# Nanobody mutations against a PadR N-terminal domain

The site on this target asks a binder to satisfy two kinds of chemistry at once. Greasy isoleucines on its strands want to be covered, while the helices around them carry a patchwork of acids and a lysine that want partners of opposite charge. The target is a bacterial transcription regulator PadR N-terminal domain-containing protein; the family is known for regulating genes by binding DNA. The binder is a nanobody.

The structures and every binding change below were predicted by computation; no measurement has confirmed them.

Target sequence: MIIDSFKNLTESMFYVLMAFYEKETFGTEIVEFITRVSNGRVPMGPGTLYTILSKFEEGGLIIEIAVEGRKRTYQITQKGRDVFDEEIRRLDEVLETAHSLKKRVDDHKV

Starting binder sequence: QVQLQESGGGLVQAGGSLRLSCAASGSSFIPPEMGWYRQAPGKQREFVAISIGDKTNEAGSVKGRFTISRDNAKNTVYLQMNSLEPEDTAVYYCNVYWKRRSYWGQGTQVTVSA

The two are predicted to dock like this:
């Protein structure tokens, strides 16, 4: 039921989950991580991040482990890790399909 | 396979307390991720509390009033509900995530009268 709600992550959701897969972390650190690994390609506004964190917490993908003033630190759950792994498999399948099609088309050009 | 049995629901007056229990059976392994969700009539099921290893968290709307705990020897998770309000009226569901699957109990009704 809950894992079904996360079948197709948005690009932003995927990068946020990736940040948690690496380590326990918090808002500003997540934004810094995403900016770094995406070379600035994936914008992450505060409102978008808050919405994603709320959905992940409600879905059981992350759990709050500490609060220090305004800094909320979360840790990924096993369900969160499995959702991330499923998205990787899905993206791999998409790329394999695209590569196969492209090879067939390119190989038939004289 | 995991089977879940909730108990402890009932009718209580506002300000009262209840303790829900959820016993997990059919597994020799203690599921590491157990939690509680609830669904009021006409509303979507919502998160209440989660227990993962030695960590717990409760939804903001119930924080300070509800406490999740577990007894690993009995494969049982509990939800202690204090200072109950009419808004807490719902069917409460136990949830276990184990081996890439979510398992759900049948639900137990909690009704809080004014």
């Amino acid at each position: 039921m809950i894992i079904d709600s996360f079948k197709n992550l948005t690009e932003s959701m995927f990068y946020v989950l990736m940040a948690f897969y690496e380590k326990e972390t918090f808002g500003t650190e997540i934004v810094e991580f995403i900016t770094r690994v995406s070379n600035g390609r994936v914008p992450m506004g505060p409102g978008t991040l808050y919405t994603i964190l709320s959905k992940f917490e409600e879905g059981g993908l992350i759990i709050e482990i500490a609060v220090e003033g305004r800094k909320r630190t979360y840790q990924i759950t096993q369900k969160g890790r499995d959702v991330f792994d499923e998205e990787i498999r899905r993206l791999d399948e998409v790329l394999e399909t695209a590569h196969s099609l492209k090879k067939r088309v390119d190989d038939h050009k004289v | 396979q995991v089977q879940l049995q909730e108990s402890g629901g009932g009718l209580v007056q506002a300000g009262g307390s209840l303790r829900l229990s959820c016993a997990a059976s059919g597994s020799s392994f203690i599921p590491p991720e157990m939690g509680w969700y609830r669904q009021a009539p006409g509303k979507q099921r919502e998160f209440v509390a989660i227990s993962i290893g030695d960590k717990t968290n409760e939804a903001g709307s119930v924080k300070g009033r509800f406490t999740i705990s577990r007894d690993n020897a009995k494969n049982t998770v509990y939800l202690q509900m204090n200072s109950l309000e009419p808004e807490d009226t719902a069917v409460y569901y136990c949830n276990v995530y184990w081996k890439r699957r979510s398992y759900w109990g049948q639900g137990t009704q909690v009704t809080v009268s004014a």

Residues are numbered sequentially along each chain, not by an antibody scheme. In the starting model, binder I50, I52 and K55 (CDR2) lay over target I63, T77 and I65, while N57 hydrogen-bonded to target E57. Binder E33 (CDR1) hydrogen-bonded to the backbone of target Q78 and K79. In CDR3, binder Y97 packed on target K79 and D82 and hydrogen-bonded to D82, and R100 formed a salt bridge with D82. Framework K63 paired with target E64. This design was the first reference.

## E33N/Y97F

Applied to this binder, E33N/Y97F was predicted to be strongly detrimental to binding the target. Neither new side chain settled into a reliable position. Phenylalanine keeps tyrosine's ring but has no hydroxyl, so the hydrogen bond from binder Y97 to target D82 could not survive, a likely part of the loss. The reference stayed unchanged.

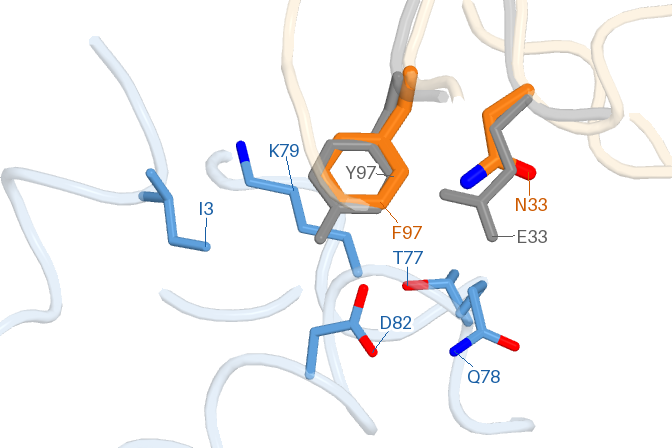
Binder E33N and Y97F, old side chains gray and new ones orange, laid onto the earlier pose beside target I3, T77, Q78, K79 and D82 in blue. The close-ups each come from a single predicted structure, whose polar contacts are dashed; the text goes by what most predictions agree on, which may be fewer bonds.

## I52R/Y97H

Modeling suggested that, upon I52R/Y97H, the binder lost a great deal of affinity for the target. I52 had covered target I63 and T77 from CDR2, and Y97 had packed on K79 and D82. Neither replacement was placed with confidence. Histidine's smaller ring may not have replaced tyrosine's packing and hydrogen bond together. The reference was kept.

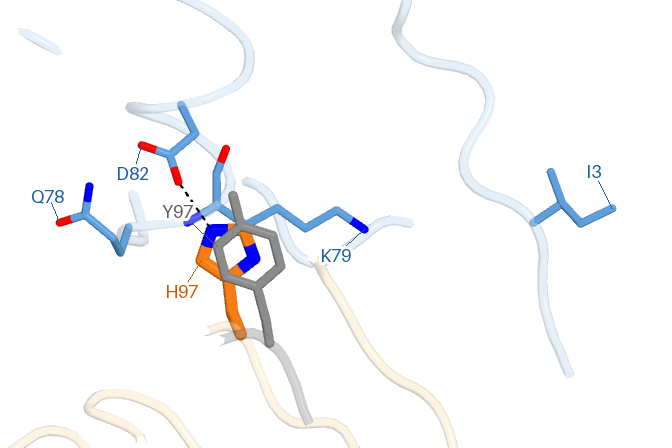
Binder Y97H near target I3, Q78, K79 and D82.

## E33T/R100N

One would expect the E33T/R100N mutant to bind the target much more weakly than the reference. The binder's R100 had paired with target D82; asparagine is neutral and cannot form that salt bridge, which probably contributed. Threonine at 33 is also shorter than the glutamate that had reached the Q78 and K79 backbone. The model gave no dependable position for either, and the reference stood.

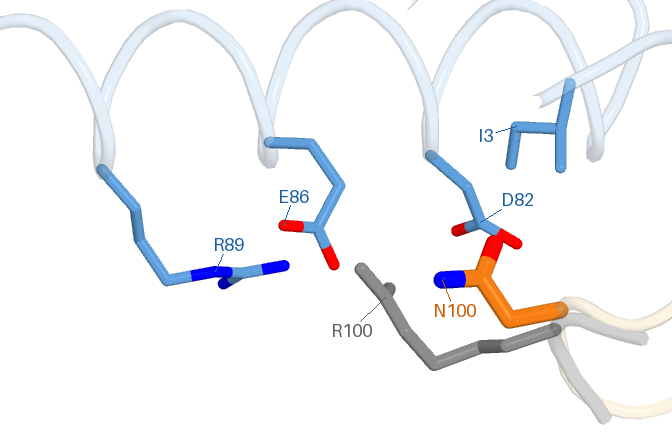
Binder R100N laid onto the earlier pose, with target I3, D82, E86 and R89.

## I50D/R100T

Flagging I50D/R100T: probably far looser than the reference, by prediction. I50, in CDR2, had rested against target I63, a greasy contact that a charged aspartate suits poorly. Threonine at 100 again removed the positive charge facing target D82. Either change could plausibly account for the loss, and the pair cannot separate them. The reference carried on.

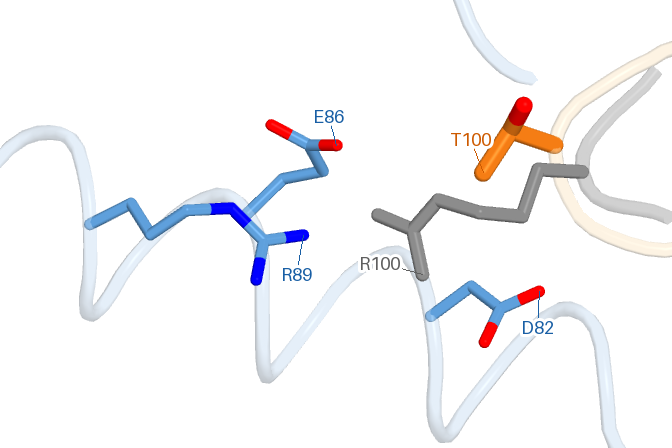
Binder R100T laid onto the earlier pose, with target D82, E86 and R89.

## E33Y/I52W

Applied to this binder, E33Y/I52W was predicted to be severely detrimental to binding the target. Both mutations put a large aromatic ring where a smaller side chain had sat, one near target Q78 and K79, the other over I63 and T77. Crowding is a reasonable inference, but the new contacts were too uncertain to show it. The reference did not change.

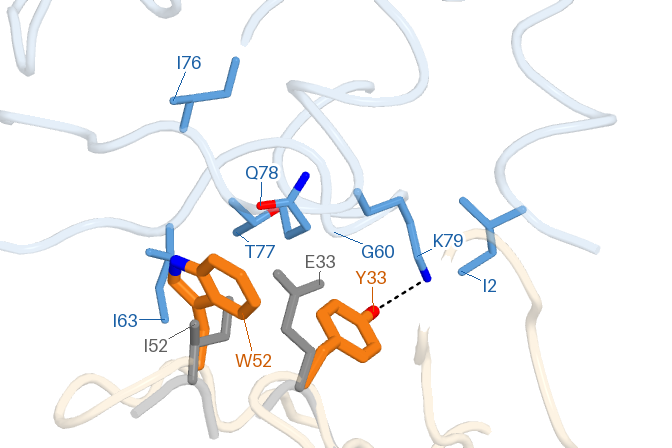
Binder E33Y and I52W near target I2, G60, I63, I76, T77, Q78 and K79.

## S28T/K55R/R101V

Modeling suggested that, upon S28T/K55R/R101V, the binder retained its affinity for the target. Positions 28 (CDR1) and 101 (CDR3) had no lasting contact with the target before or after. At 55, arginine still covered target I65 and added a hydrogen bond to Q75. That extra bond brought no visible benefit, perhaps because the original lysine already served well. The mutant was not carried forward.

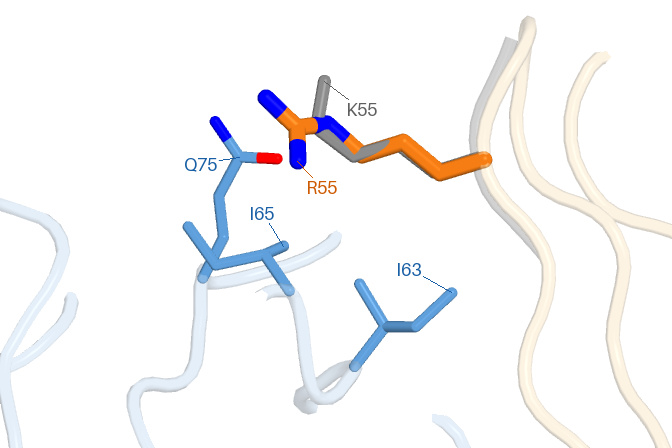
Binder K55R near target I63, I65 and Q75.

## K55V/Y97M

One would expect the K55V/Y97M mutant to bind the target far more weakly than the reference. Valine is shorter than the lysine that had lain along target I65. Methionine is greasy but has neither tyrosine's ring nor its hydroxyl, so the hydrogen bond to target D82 was no longer available. That is the likelier cause, though the two mutations were never separated. The reference remained.

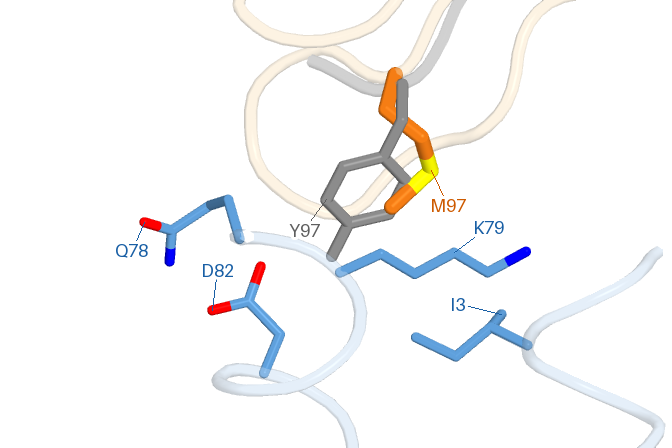
Binder Y97M laid onto the earlier pose, with target I3, Q78, K79 and D82.

## E33D/I50L/Y97S

Flagging E33D/I50L/Y97S: predicted to be much looser than the reference. Two of the swaps were conservative: aspartate keeps glutamate's charge on a shorter chain, and leucine matches isoleucine in size but not in shape. Serine at 97 was drastic, since it keeps a hydroxyl but loses the whole ring that had packed on target K79 and D82. That loss probably mattered, but no new contact was resolved. The reference held.

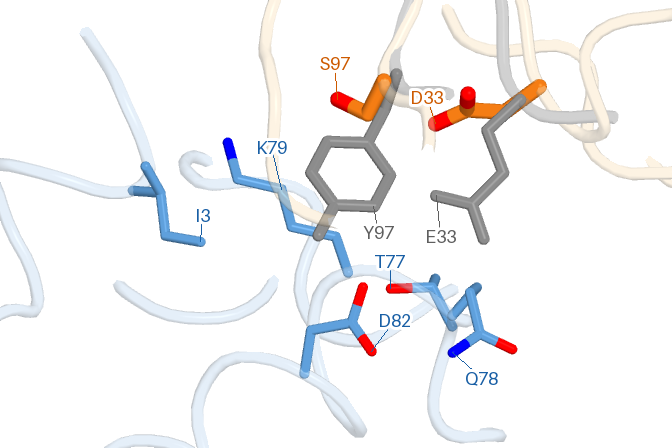
Binder E33D and Y97S laid onto the earlier pose, with target I3, T77, Q78, K79 and D82.

## Y97T/R100K

Applied to this binder, Y97T/R100K was predicted to be detrimental to binding the target, by a plain rather than a large margin. Threonine, like serine, lacks the ring that had covered target K79 and D82. Lysine keeps the positive charge that R100 had offered D82, which may have softened the damage, though neither side chain was confidently placed. The reference stayed.

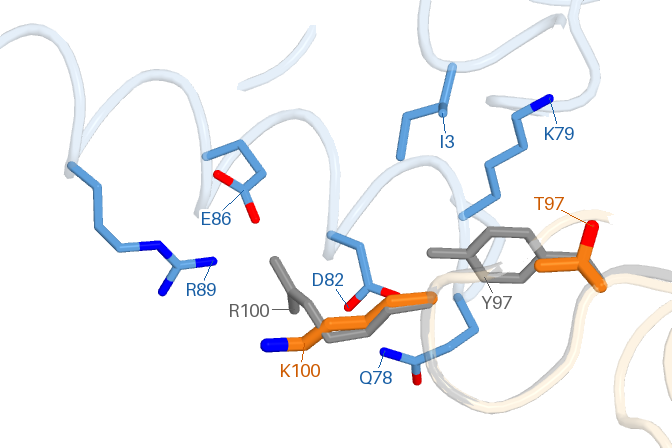
Binder Y97T and R100K laid onto the earlier pose, with target I3, Q78, K79, D82, E86 and R89.

## E33N/R100H

Modeling suggested that, upon E33N/R100H, the binder lost much of its affinity for the target. Histidine is mostly neutral near physiological pH, so it would be a weak substitute for arginine opposite target D82. Asparagine is shorter than glutamate and neutral, and its contacts with the target were unresolved. The reference was retained.

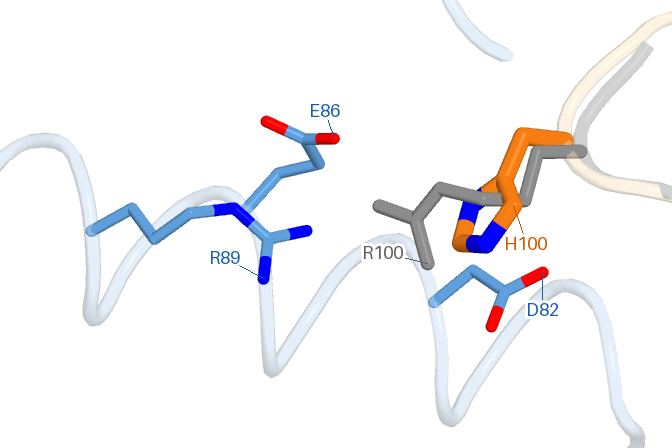
Binder R100H laid onto the earlier pose, with target D82, E86 and R89.

## N57H/R100Y

One would expect the N57H/R100Y mutant to bind the target much more weakly than the reference. N57, at the end of CDR2, had hydrogen-bonded to target E57 and touched I63; histidine is bulkier there. Tyrosine at 100 could stack or hydrogen-bond but brings no positive charge for D82, the simpler explanation of the loss. Neither new contact was clear, and the reference stood.

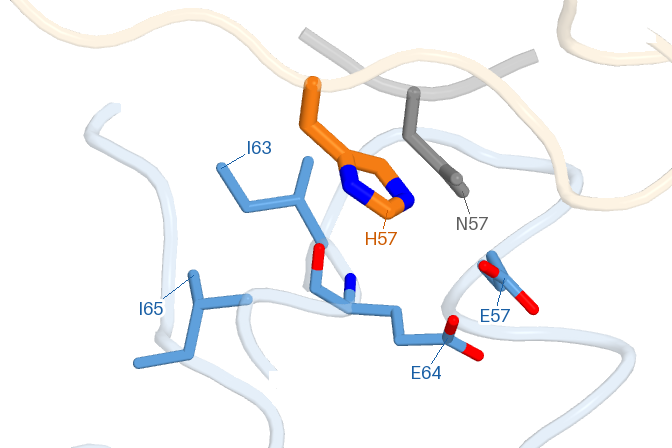
Binder N57H near target E57, I63, E64 and I65.

## T56Q/S102D

Flagging T56Q/S102D: probably tighter than the reference, by prediction. Binder position 56, in CDR2, made only glancing contact with target I63 and E64 both before and after. At 102, in CDR3, serine had grazed target K79, whereas aspartate formed a salt bridge with it. That opposite-charge pair is the likelier source of the gain, though T56Q was never tested alone. One blemish appeared: binder K63 now sat near the like-charged target R72. This mutant became the new reference.

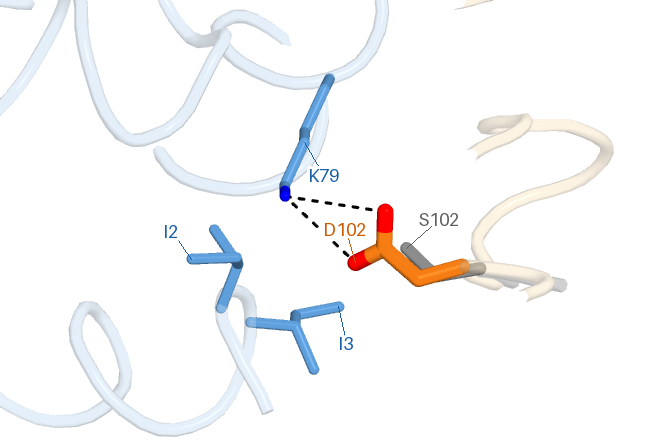
Binder S102D near target I2, I3 and K79.

## E33M/Y97H/D102E

Applied to this binder, E33M/Y97H/D102E was predicted to be highly detrimental to binding the target. Glutamate at 102 keeps the charge that suited target K79, but on a longer chain. Methionine at 33 cannot supply the side-chain hydrogen bonds that glutamate had made to the Q78 and K79 backbone, a probable contributor. The model resolved none of the three, so the T56Q/S102D reference stayed.

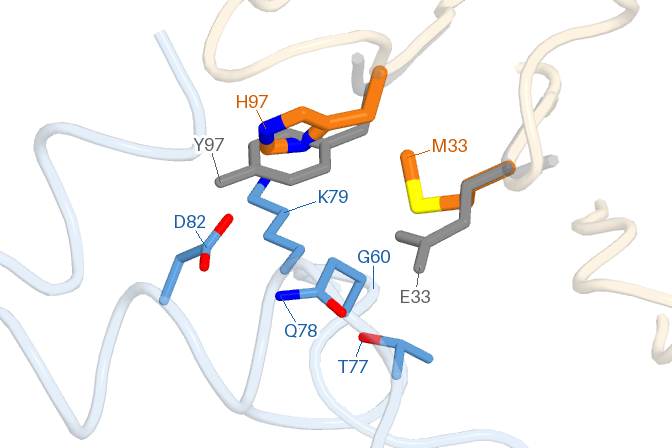
Binder E33M and Y97H laid onto the earlier pose, with target G60, T77, Q78, K79 and D82.

## N57K/Y97E/D102E

Modeling suggested that, upon N57K/Y97E/D102E, the binder lost a large share of its affinity for the target. Glutamate at 97 replaced an aromatic ring with a negative charge beside target D82, so repulsion is a fair inference. Lysine at 57 might have suited target E57 by charge, but no such contact was established. The reference was unchanged.

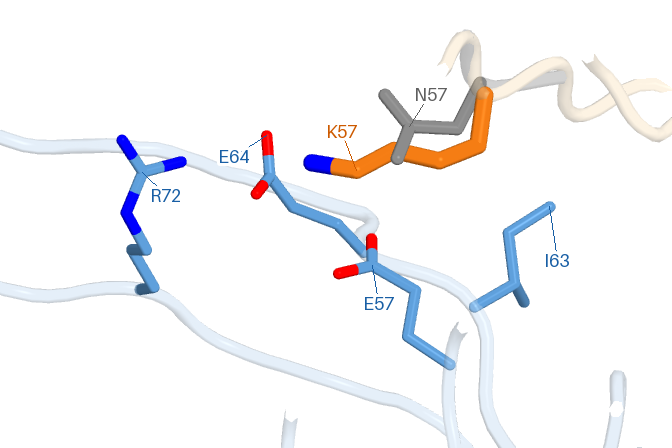
Binder N57K laid onto the earlier pose, with target E57, I63, E64 and R72.

## N57Q/R100G/D102S

One would expect the N57Q/R100G/D102S mutant to bind the target far more weakly than the reference. In that reference, binder R100 paired with target D82 and E86, and D102 with K79. Glycine and serine carry no charge, so these salt bridges were lost, probably the main damage. Glutamine at 57 is only one carbon longer than asparagine, and its own effect is unknown. The reference remained.

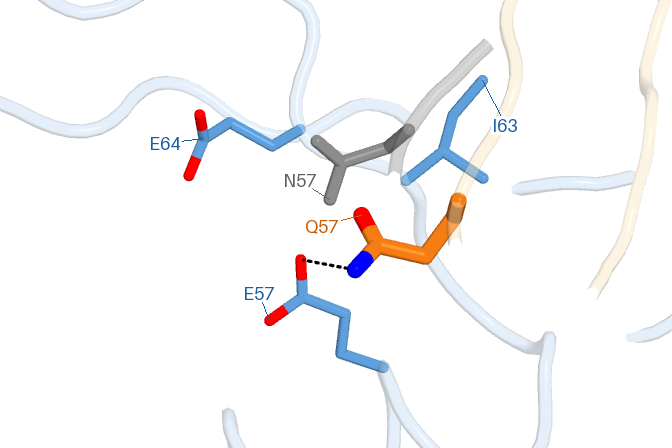
Binder N57Q near target E57, I63 and E64.

## P31G/E33Q/I52E

Flagging P31G/E33Q/I52E: predicted to be far tighter than the reference. P31, in CDR1, had no steady contact, nor did its glycine. Glutamine at 33 left target Q78 and K79, and instead packed on G60 and hydrogen-bonded to its backbone. Glutamate at 52 gave up I63 but kept T77 and gained a hydrogen bond to the Q78 backbone. Nearby, binder I50 added contact with G60, K55 with I63, and F47 with E57, while Y97 no longer packed on D82. New polar contacts with exposed backbone probably helped, but the three mutations were not separated. This mutant became the reference.

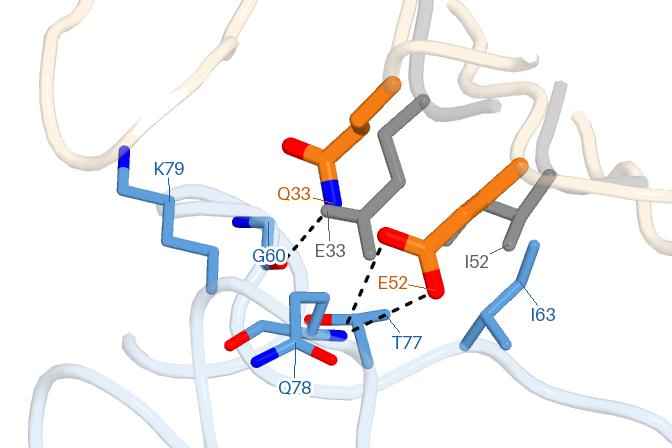
Binder E33Q and I52E near target G60, I63, T77, Q78 and K79.

## The final design

The best design overall carried T56Q, S102D, P31G, E33Q and I52E, and was predicted to bind far more tightly than the starting nanobody.

Final binder sequence: QVQLQESGGGLVQAGGSLRLSCAASGSSFIGPQMGWYRQAPGKQREFVAISEGDKQNEAGSVKGRFTISRDNAKNTVYLQMNSLEPEDTAVYYCNVYWKRRDYWGQGTQVTVSA

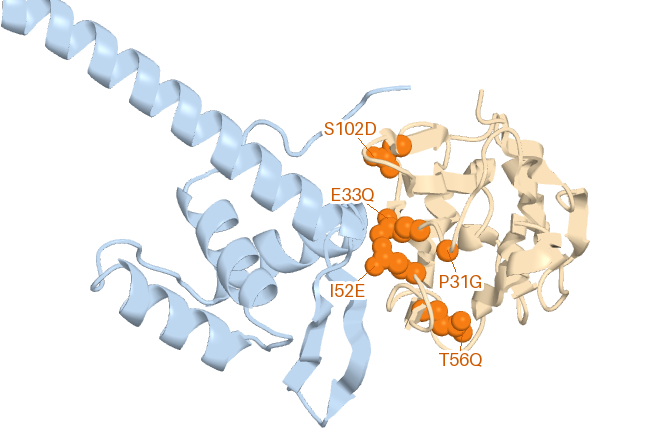
The whole final complex, target pale blue and binder pale orange, with side chains that differ from the start as orange spheres.

## What this target wants from a binder

The predictions favored a charge-matched CDR3. Position 100 wants a positive side chain for target D82: every neutral or mostly neutral replacement came with a large loss, and lysine, tried only beside Y97T, with a plain one. Position 97 wants tyrosine, whose ring covers K79 and whose hydroxyl suits D82; all seven mutants that changed it were predicted to be weaker, always alongside other mutations. Aspartate at 102 is favored opposite K79, while glutamate and serine appeared only in losing combinations.

In CDR1 and CDR2, the predictions favored glutamine at 33 and glutamate at 52, reaching the backbone of G60 and Q78, though they were tested only together and with P31G. Isoleucine at 50 and asparagine at 57 are the safest choices, since no substitute was seen to succeed. At 55, a long positive side chain that can lie over I63 and I65 is preferred; lysine and arginine looked equivalent, and valine was tried only in a losing pair. The things to avoid are stripping the charge from 100, removing the ring or hydroxyl at 97, and placing bulky aromatics at 33 and 52 together.